A tyrosine with lysines and an arginine close by marks one helical face of the target, a rubrerythrin diiron-binding domain-containing protein from Eubacteriales. A 65-residue minibinder was mutated against this protein, with each mutant built from and compared with the best design so far, called the parent. All structures and binding outcomes here were computed predictions of the interface and its quality, unsupported by experiment.

Target sequence: MYPYITNKTQKLNNVKLSNAKLVMSEEEPTIQDMIIDAIKDEEHDFKYYSALSDAITDPTDAETVKSMSLDEYKHKRLLEEIYYALTGAMPQPVEVEIEPISNNLKEEFSNSLFKELEGVELYRELMTSFESLGVRDLFFEILTDEQSHADMLNYLIQK

Starting binder: MTQEEKLDLFLKILFEENFGKEALEEFKKVFGPNYKLSEEFMIKIMRRTFSSERFEELKKLIFGQ

A model of the two together, with the target as the first chain:
Amino acid sequence: MYPYITNKTQKLNNVKLSNAKLVMSEEEPTIQDMIIDAIKDEEHDFKYYSALSDAITDPTDAETVKSMSLDEYKHKRLLEEIYYALTGAMPQPVEVEIEPISNNLKEEFSNSLFKELEGVELYRELMTSFESLGVRDLFFEILTDEQSHADMLNYLIQK
Amino acid sequence: MTQEEKLDLFLKILFEENFGKEALEEFKKVFGPNYKLSEEFMIKIMRRTFSSERFEELKKLIFGQ
Repeated sequence: MYPYITNKTQKLNNVKLSNAKLVMSEEEPTIQDMIIDAIKDEEHDFKYYSALSDAITDPTDAETVKSMSLDEYKHKRLLEEIYYALTGAMPQPVEVEIEPISNNLKEEFSNSLFKELEGVELYRELMTSFESLGVRDLFFEILTDEQSHADMLNYLIQK
Repeated sequence: MTQEEKLDLFLKILFEENFGKEALEEFKKVFGPNYKLSEEFMIKIMRRTFSSERFEELKKLIFGQ
């Protein structure tokens, strides 16, 4: 039960990684590297879902995908706040380009669905790497949004 | 207010209070000036984004509810 999610960015003081993750930096990506990659992916998905929504003719379906785009923007900003709390610095701005939306919207929905499911796994992994309950609550919000997006995309595929 | 005026106010408040002033300009570059959302979707986003107290204030301010 999360009655205290209301101030999600306000209490990011004292962010701590597990000690095992801090020492495993030689050949594996650091948690900071994983967060940077996640920020890049969320920026991509923000732009991608914006473009995808423009290709959808049913207005309710377009609004659903627009809402997903707003969620991805939220995720990017939350990850940037976590990165700042962890490192003391803002990440460098990312510039991402998306591929044009194809004429095969069901294929676009299907590819996006599986990307969202990969996101659920990533954010579950990231969540386990932190001791701070505030940080863990944020990753839980992100991963449940990603699962909801996969459900929405599956609906769009089956229409 | 017109639906377009409601949307403009919604976006302004949403972005300035949650993402910073520059975020709205970044958003507009991606979606463009023809971005549309129904009142139903704006309310859903507000409910999950703002505290219960702020949500009720904004619902009344923007939609008269």

## Mutant 1: F41Y

F41Y added a hydroxyl to a phenylalanine in the binder's third helix. The starting design could not be placed reliably on the target, so F41 had no assignable partners. Predicted affinity was essentially unchanged, and the starting design remained the parent. The mutant's placement was also uncertain, leaving no contacts to interpret.

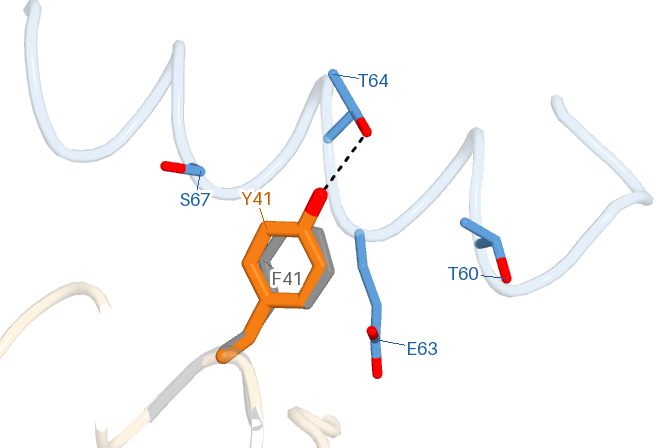
F41Y near target T60, E63, T64 and S67, with the old side chain gray, the new one orange and target residues blue. Only one of the repeated predictions is pictured each time, with dashes for its possible hydrogen bonds; the discussion ignores those that don't recur across predictions.

## Mutant 2: F31H

F31H exchanged a phenylalanine in helix 2, likewise without defined contacts, for a smaller, polar ring. The calculation favored it, and it became the parent. The binder now had a definite position, with H31 lying against target F46 and S50 and hydrogen-bonding to S50 and S69. Histidine probably suited this spot because it could both pack and pair with serine hydroxyls.

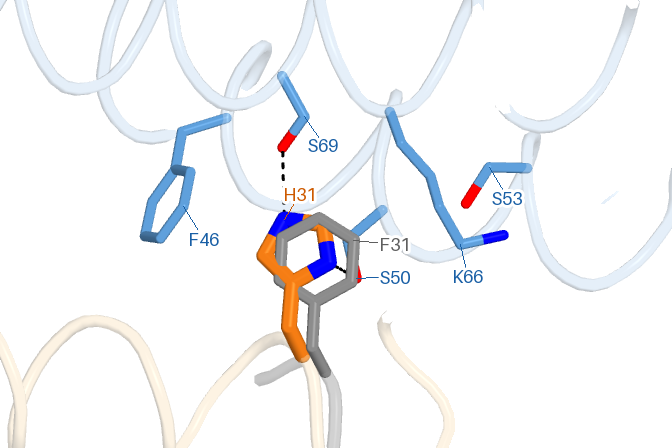
F31H with target F46, S50, S53, K66 and S69.

## Mutant 3: F41M

In the new parent, binder F41 rested on target E63, T64 and S67. F41M replaced its ring with a flexible chain. Predicted affinity was higher, and the mutation was kept. M41 still met E63 and S67 but no longer T64, so the benefit may have come from an easier fit against the helix.

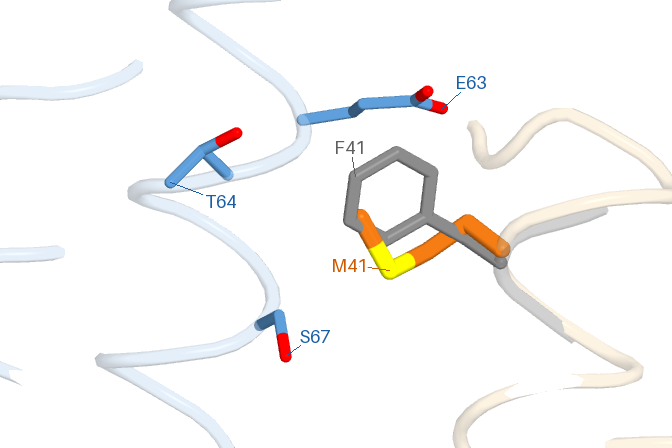
F41M beside target E63, T64 and S67.

## Mutant 4: E26S

E26S shortened a helix 2 glutamate that lay against target Y73, hydrogen-bonded to it and formed a salt bridge with K76, though it also sat near the like-charged E43. The mutant was strongly disfavored. S26 only grazed Y73, and binder Y35 lost its hydrogen bond to the target K66 backbone. Any relief from repulsion was apparently outweighed by the lost interactions.

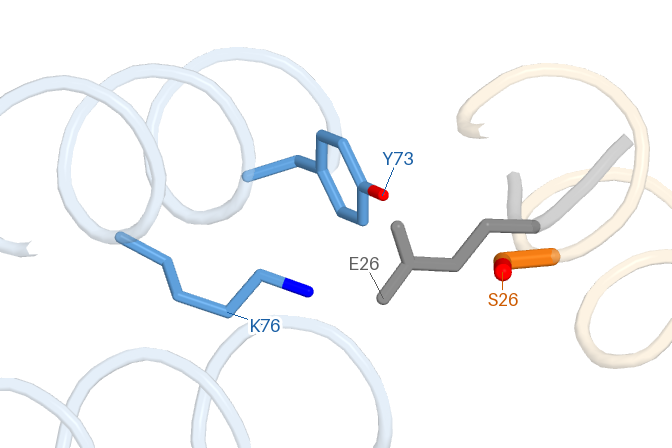
E26S with target Y73 and K76.

## Mutant 5: F19V

F19V put a small, branched side chain in helix 1, where F19 had contacted target Y73, K74 and R77 and made a backbone hydrogen bond to R77. Predicted affinity was much lower. V19 kept those neighbors but not the bond, and binder H31 lost its bond to target S50. New contacts with target Y4 and K8 did not compensate, suggesting that the larger ring had helped seat the binder.

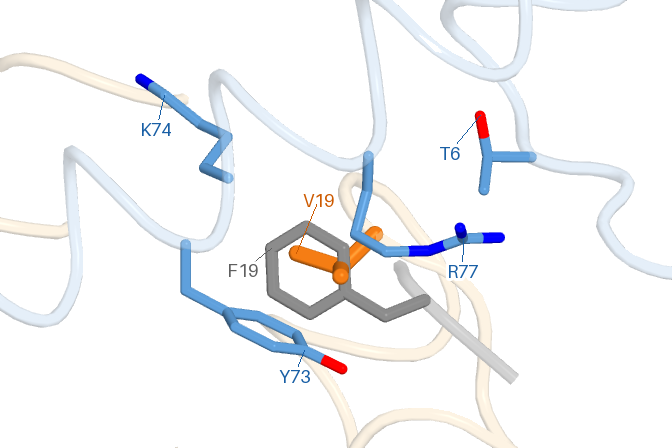
F19V among target T6, Y73, K74 and R77.

## Mutant 6: M41D

M41D placed a short, acidic side chain where methionine had touched target E63 and S67. The calculation heavily disfavored it and gave no reliable arrangement of the complex. A likely cause was a negative charge next to E63, compounded by the loss of methionine's nonpolar surface.

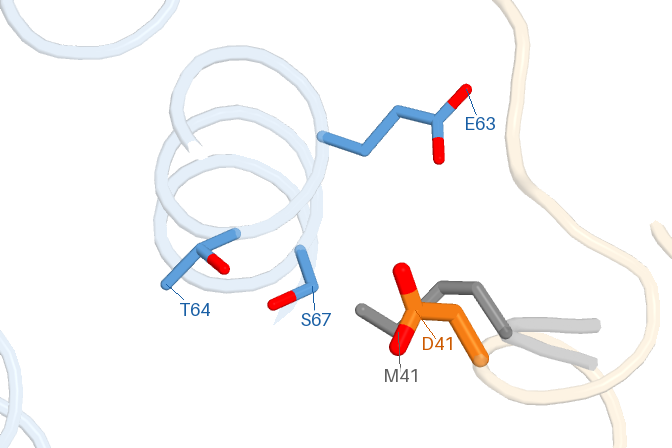
M41D near target E63, T64 and S67.

## Mutant 7: E26M

E26M kept a long side chain but removed the carboxylate that had bonded to target Y73 and K76. Predicted affinity fell sharply, and the binder's position became uncertain. Length alone did not seem to be enough, since methionine could not reproduce the salt bridge.

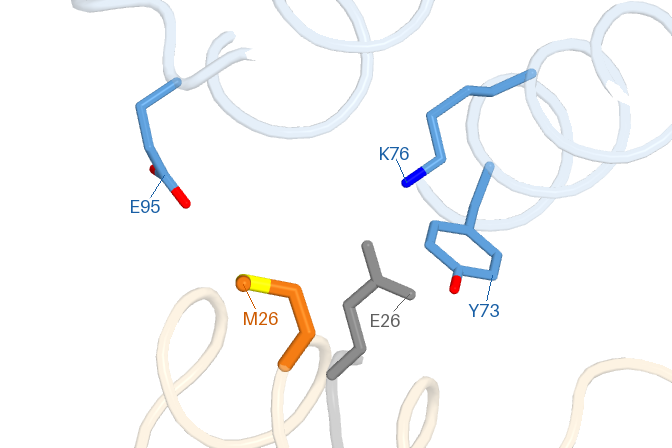
E26M with target Y73, K76 and E95.

## Mutant 8: F27L

F27L trimmed a hydrophobic residue in helix 2 that had leaned on target F46 and L70. This mutant was favored and became the parent. L27 contacted F46 and Y73, while binder F19 exchanged target Y73 for L78 and binder E22 gained a salt bridge with target R77. Binder L14 left target L70, and binder E26 was no longer close to target E43. The smaller side chain plausibly let the helices settle more comfortably.

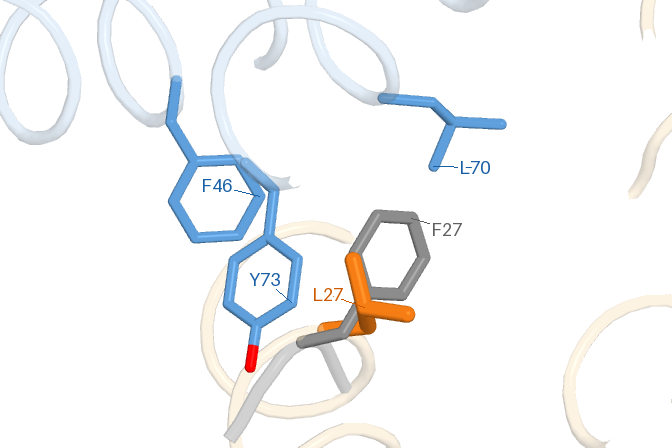
F27L among target F46, L70 and Y73.

## Mutant 9: K59A

K59A removed a positive charge from helix 4, at a position with no persistent target contact. Predicted affinity was far lower, and the complex could not be modelled with confidence. Interface contacts did not explain this, although an effect on the binder's own fold was possible.

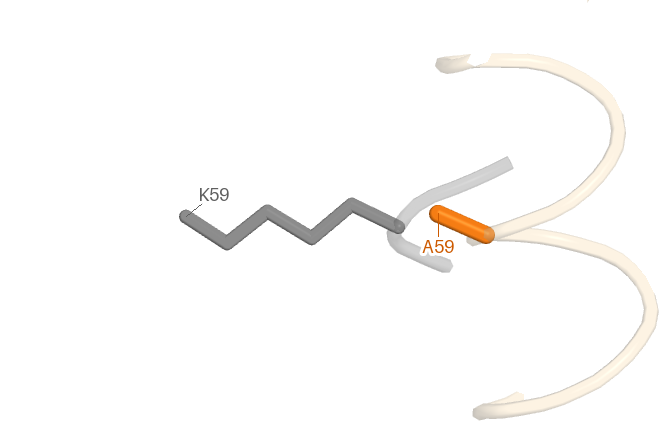
K59A overlaid on the parent's pose, with no target residue near enough to draw.

## Mutant 10: E26V

By now binder E26 formed salt bridges with target K76 and R77, besides packing against and hydrogen-bonding to Y73. E26V substituted a short, nonpolar side chain and was strongly disfavored by the calculation. The binder shifted, bringing V26 against target F46 and binder H31 into a hydrogen bond with target D54. The glutamate had probably helped hold helix 2 in register.

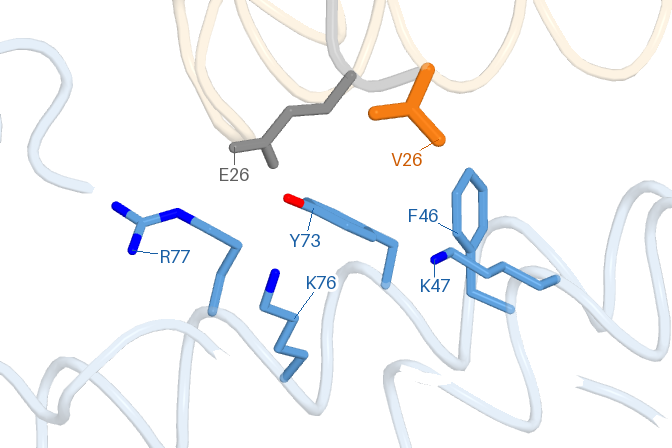
E26V with target F46, K47, Y73, K76 and R77.

## Mutant 11: E26L

E26L replaced the same glutamate, the partner of target Y73, K76 and R77, with a residue well suited to helices. Predicted affinity dropped steeply, and no dependable placement emerged. Serine, methionine, valine and leucine differ in size and helix preference yet all fared poorly, which pointed to the missing carboxylate as the common cause.

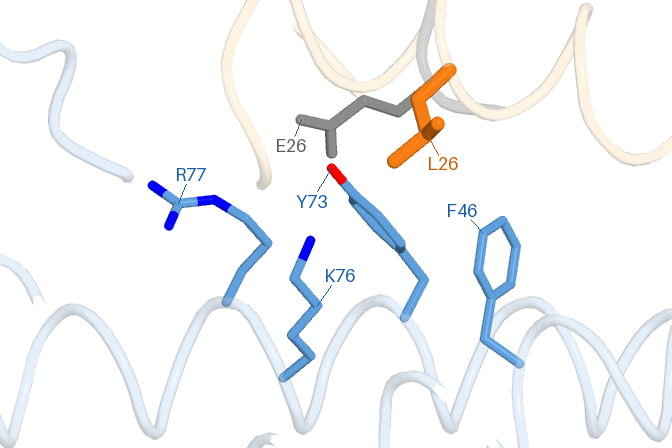
E26L beside target F46, Y73, K76 and R77.

## Mutant 12: N18I and I45Q

N18I made a helix 1 residue touching target Y2 nonpolar, while I45Q made a helix 3 residue touching target S67 polar. The pair was heavily disfavored. I18 met target Y4, and Q45 hydrogen-bonded to S67 and reached L70, but binder F19 lost its bond to target R77 and its contact with L78. Those losses may have outweighed the gains, though neither mutation could be blamed alone.

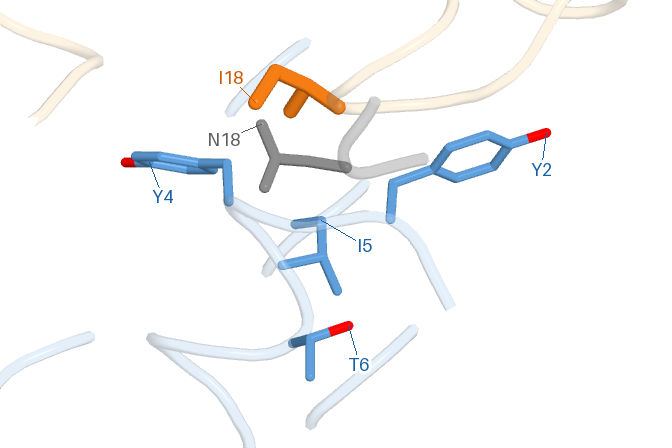
N18I with target Y2, Y4, I5 and T6.

## Mutant 13: N18F and V30I

N18F enlarged the residue beside target Y2. It came with V30I in helix 2, where valine had contacted target F46 and K47 and bonded through its backbone to S50. Predicted affinity was much lower. In a shifted complex, F18 lay against target Y4, I5 and K74, I30 met K47 and S50, and binder F19 left target R77. Extra bulk at either position could have displaced the binder.

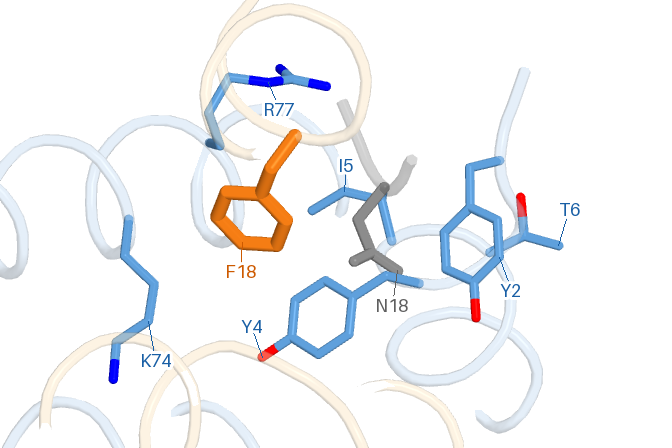
N18F among target Y2, Y4, I5, T6, K74 and R77.

## Mutant 14: F19Y

F19Y added a hydroxyl to the residue that rested on target R77 and L78 and made a backbone bond to R77. The calculation disfavored it. Y19 contacted target I5, Y73, K74 and R77, without L78 or the backbone bond. Valine had also lost that bond, so phenylalanine's size and nonpolar tip may together have positioned the backbone to make it.

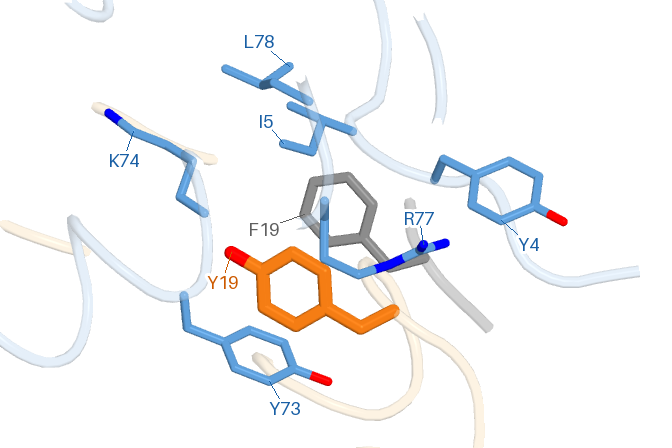
F19Y with target Y4, I5, Y73, K74, R77 and L78.

## Mutant 15: S38R

S38R altered a loop serine that hydrogen-bonded to target E63 through both side chain and backbone. Predicted affinity was far lower, with no trustworthy position for the binder. Although arginine complements glutamate in charge, it was probably too long to preserve this close-range geometry.

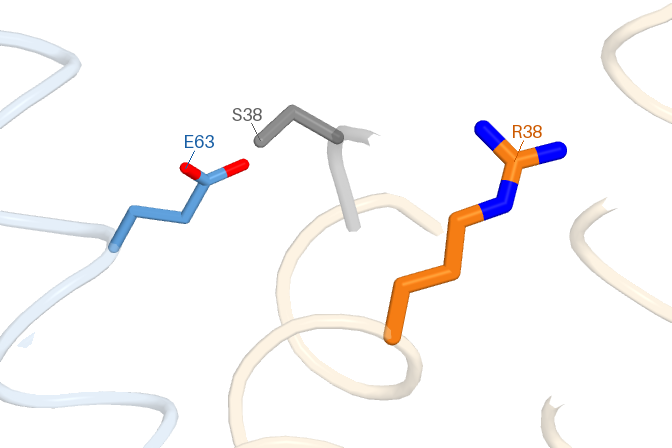
S38R overlaid on the parent's pose, beside target E63.

## Mutant 16: E17K

E17K reversed the charge of a helix 1 residue that only brushed target M1 and Y2. The mutant was strongly disfavored, and its placement was unresolved. Such slight contacts did not account for the result, though added positive charge might have been unwelcome near a lysine-rich target surface.

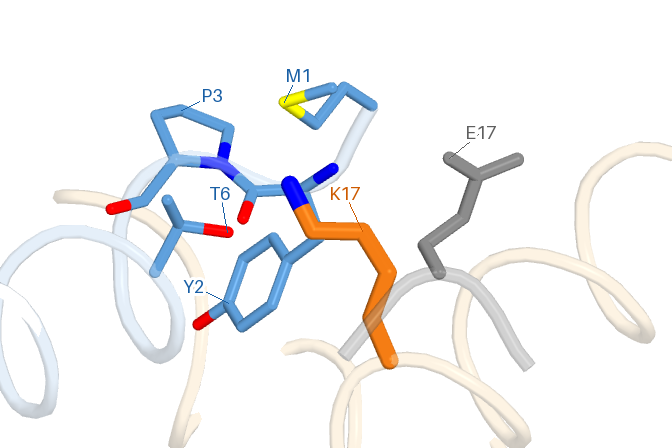
E17K overlaid on the parent's pose, near target M1, Y2, P3 and T6.

## Mutant 17: F50W

F50W enlarged an aromatic residue in the loop after helix 3 that had no consistent target partner. Predicted affinity fell a long way, and the binder lacked a well-defined position. The contacts offered no explanation; the larger ring might have disturbed packing within the binder.

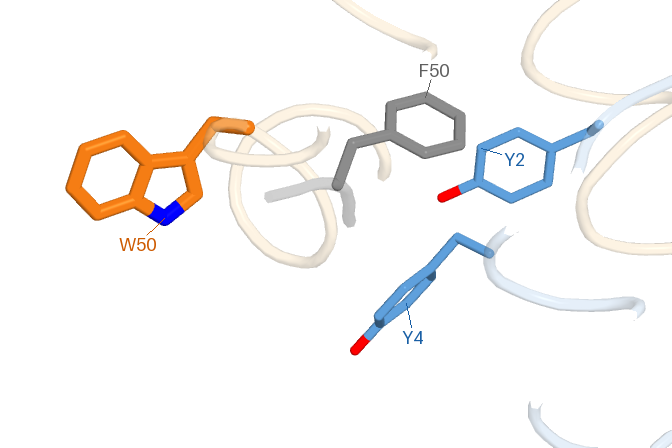
F50W overlaid on the parent's pose, near target Y2 and Y4.

## Mutant 18: K21P and T49S

K21P introduced proline early in helix 2, and T49S removed a methyl group at the end of helix 3. Neither original residue had a stable target contact. The calculation favored the pair, and both were carried forward. P21 lay against target Y4, while S49 just reached K8. Binder H31 gained packing with target F46 and L70, and binder Y35 bonded to the target K66 backbone, although hydrogen bonds to target S50 and the salt bridge from binder E22 were lost. Proline is often tolerated at the start of a helix and packs well on aromatic rings, but its contribution could not be separated from that of T49S.

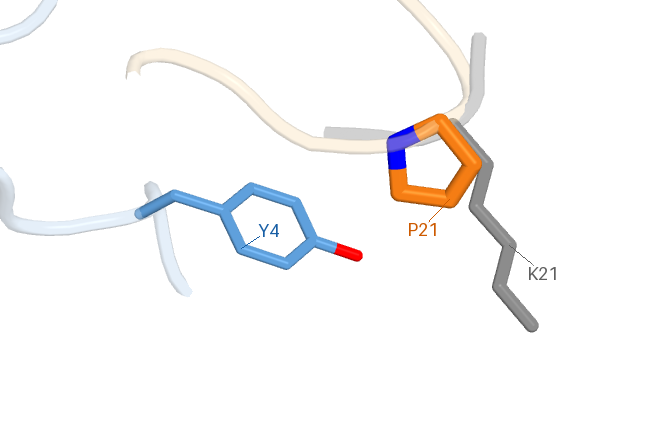
K21P beside target Y4.

## Mutant 19: E16D

E16D shortened an acidic residue in helix 1 that made no lasting contact with the target. Predicted affinity was lower, so the parent was retained. D16 also lacked a partner, yet contacts from binder F15, N18 and F19 to target K74, T6 and L78, respectively, disappeared, while bonds to target S50 returned. Aspartate's weaker helix preference may have unsettled helix 1.

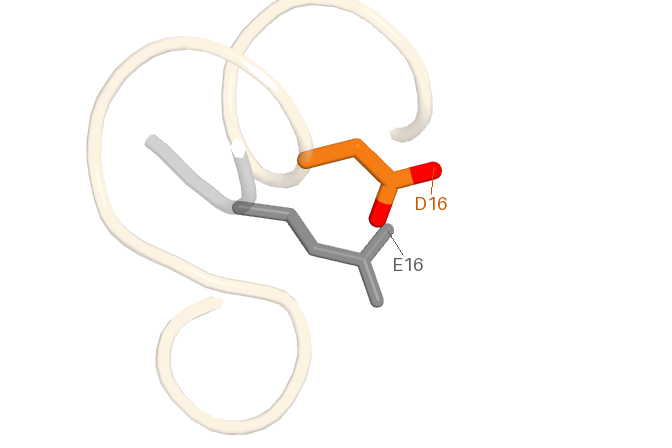
E16D, with no target residue close enough to show.

## What the predictions favored

The best design was mutant 18, which carried K21P, F27L, F31H, F41M and T49S. Its predicted affinity was far higher than that of the starting binder, and its interface was confidently modelled.

Final binder: MTQEEKLDLFLKILFEENFGPEALEELKKVHGPNYKLSEEMMIKIMRRSFSSERFEELKKLIFGQ

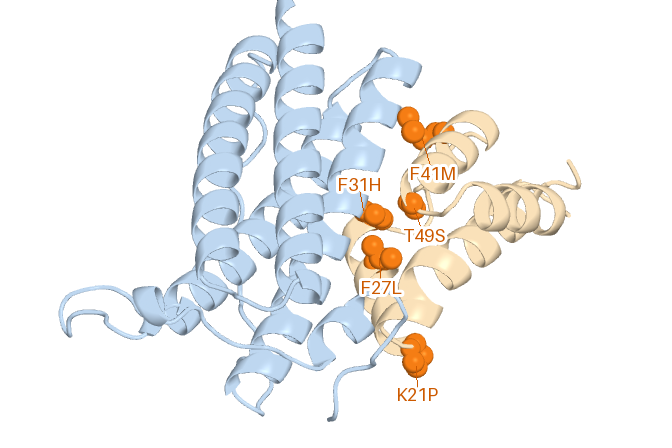
The final complex, with the target pale blue, the binder pale orange and side chains that differ from the start as orange spheres.

Around target Y73, the predictions favored an acidic anchor surrounded by hydrophobic packing. Binder E26 bonded to Y73 and paired with target K76 and R77, and every neutral replacement tried was strongly disfavored. Binder F15, A23 and L27 also lay against Y73, with leucine preferred to phenylalanine at position 27. At binder position 19, phenylalanine was preferred to valine or tyrosine, reaching target L78 while its backbone bonded to R77.

Farther along the site, the calculation favored a polar ring at binder position 31, where histidine touched target F46 and L70 and bonded to S69. Binder Y35, K36 and L37 held target K66, and binder R48 paired with target D71, though these positions were never varied. Target E63 was best met by a small hydrogen-bonding residue at binder position 38 and a flexible, nonpolar one at 41. Binder P21 against target Y4 was favored in combination with S49.

The predictions argued against aspartate at binder position 41, arginine at 38, and the double mutants that made position 18 hydrophobic, whose new contacts came at the expense of those with target R77. They also favored keeping binder E16, E17, F50 and K59: having little or no contact with the target did not make a position safe to change.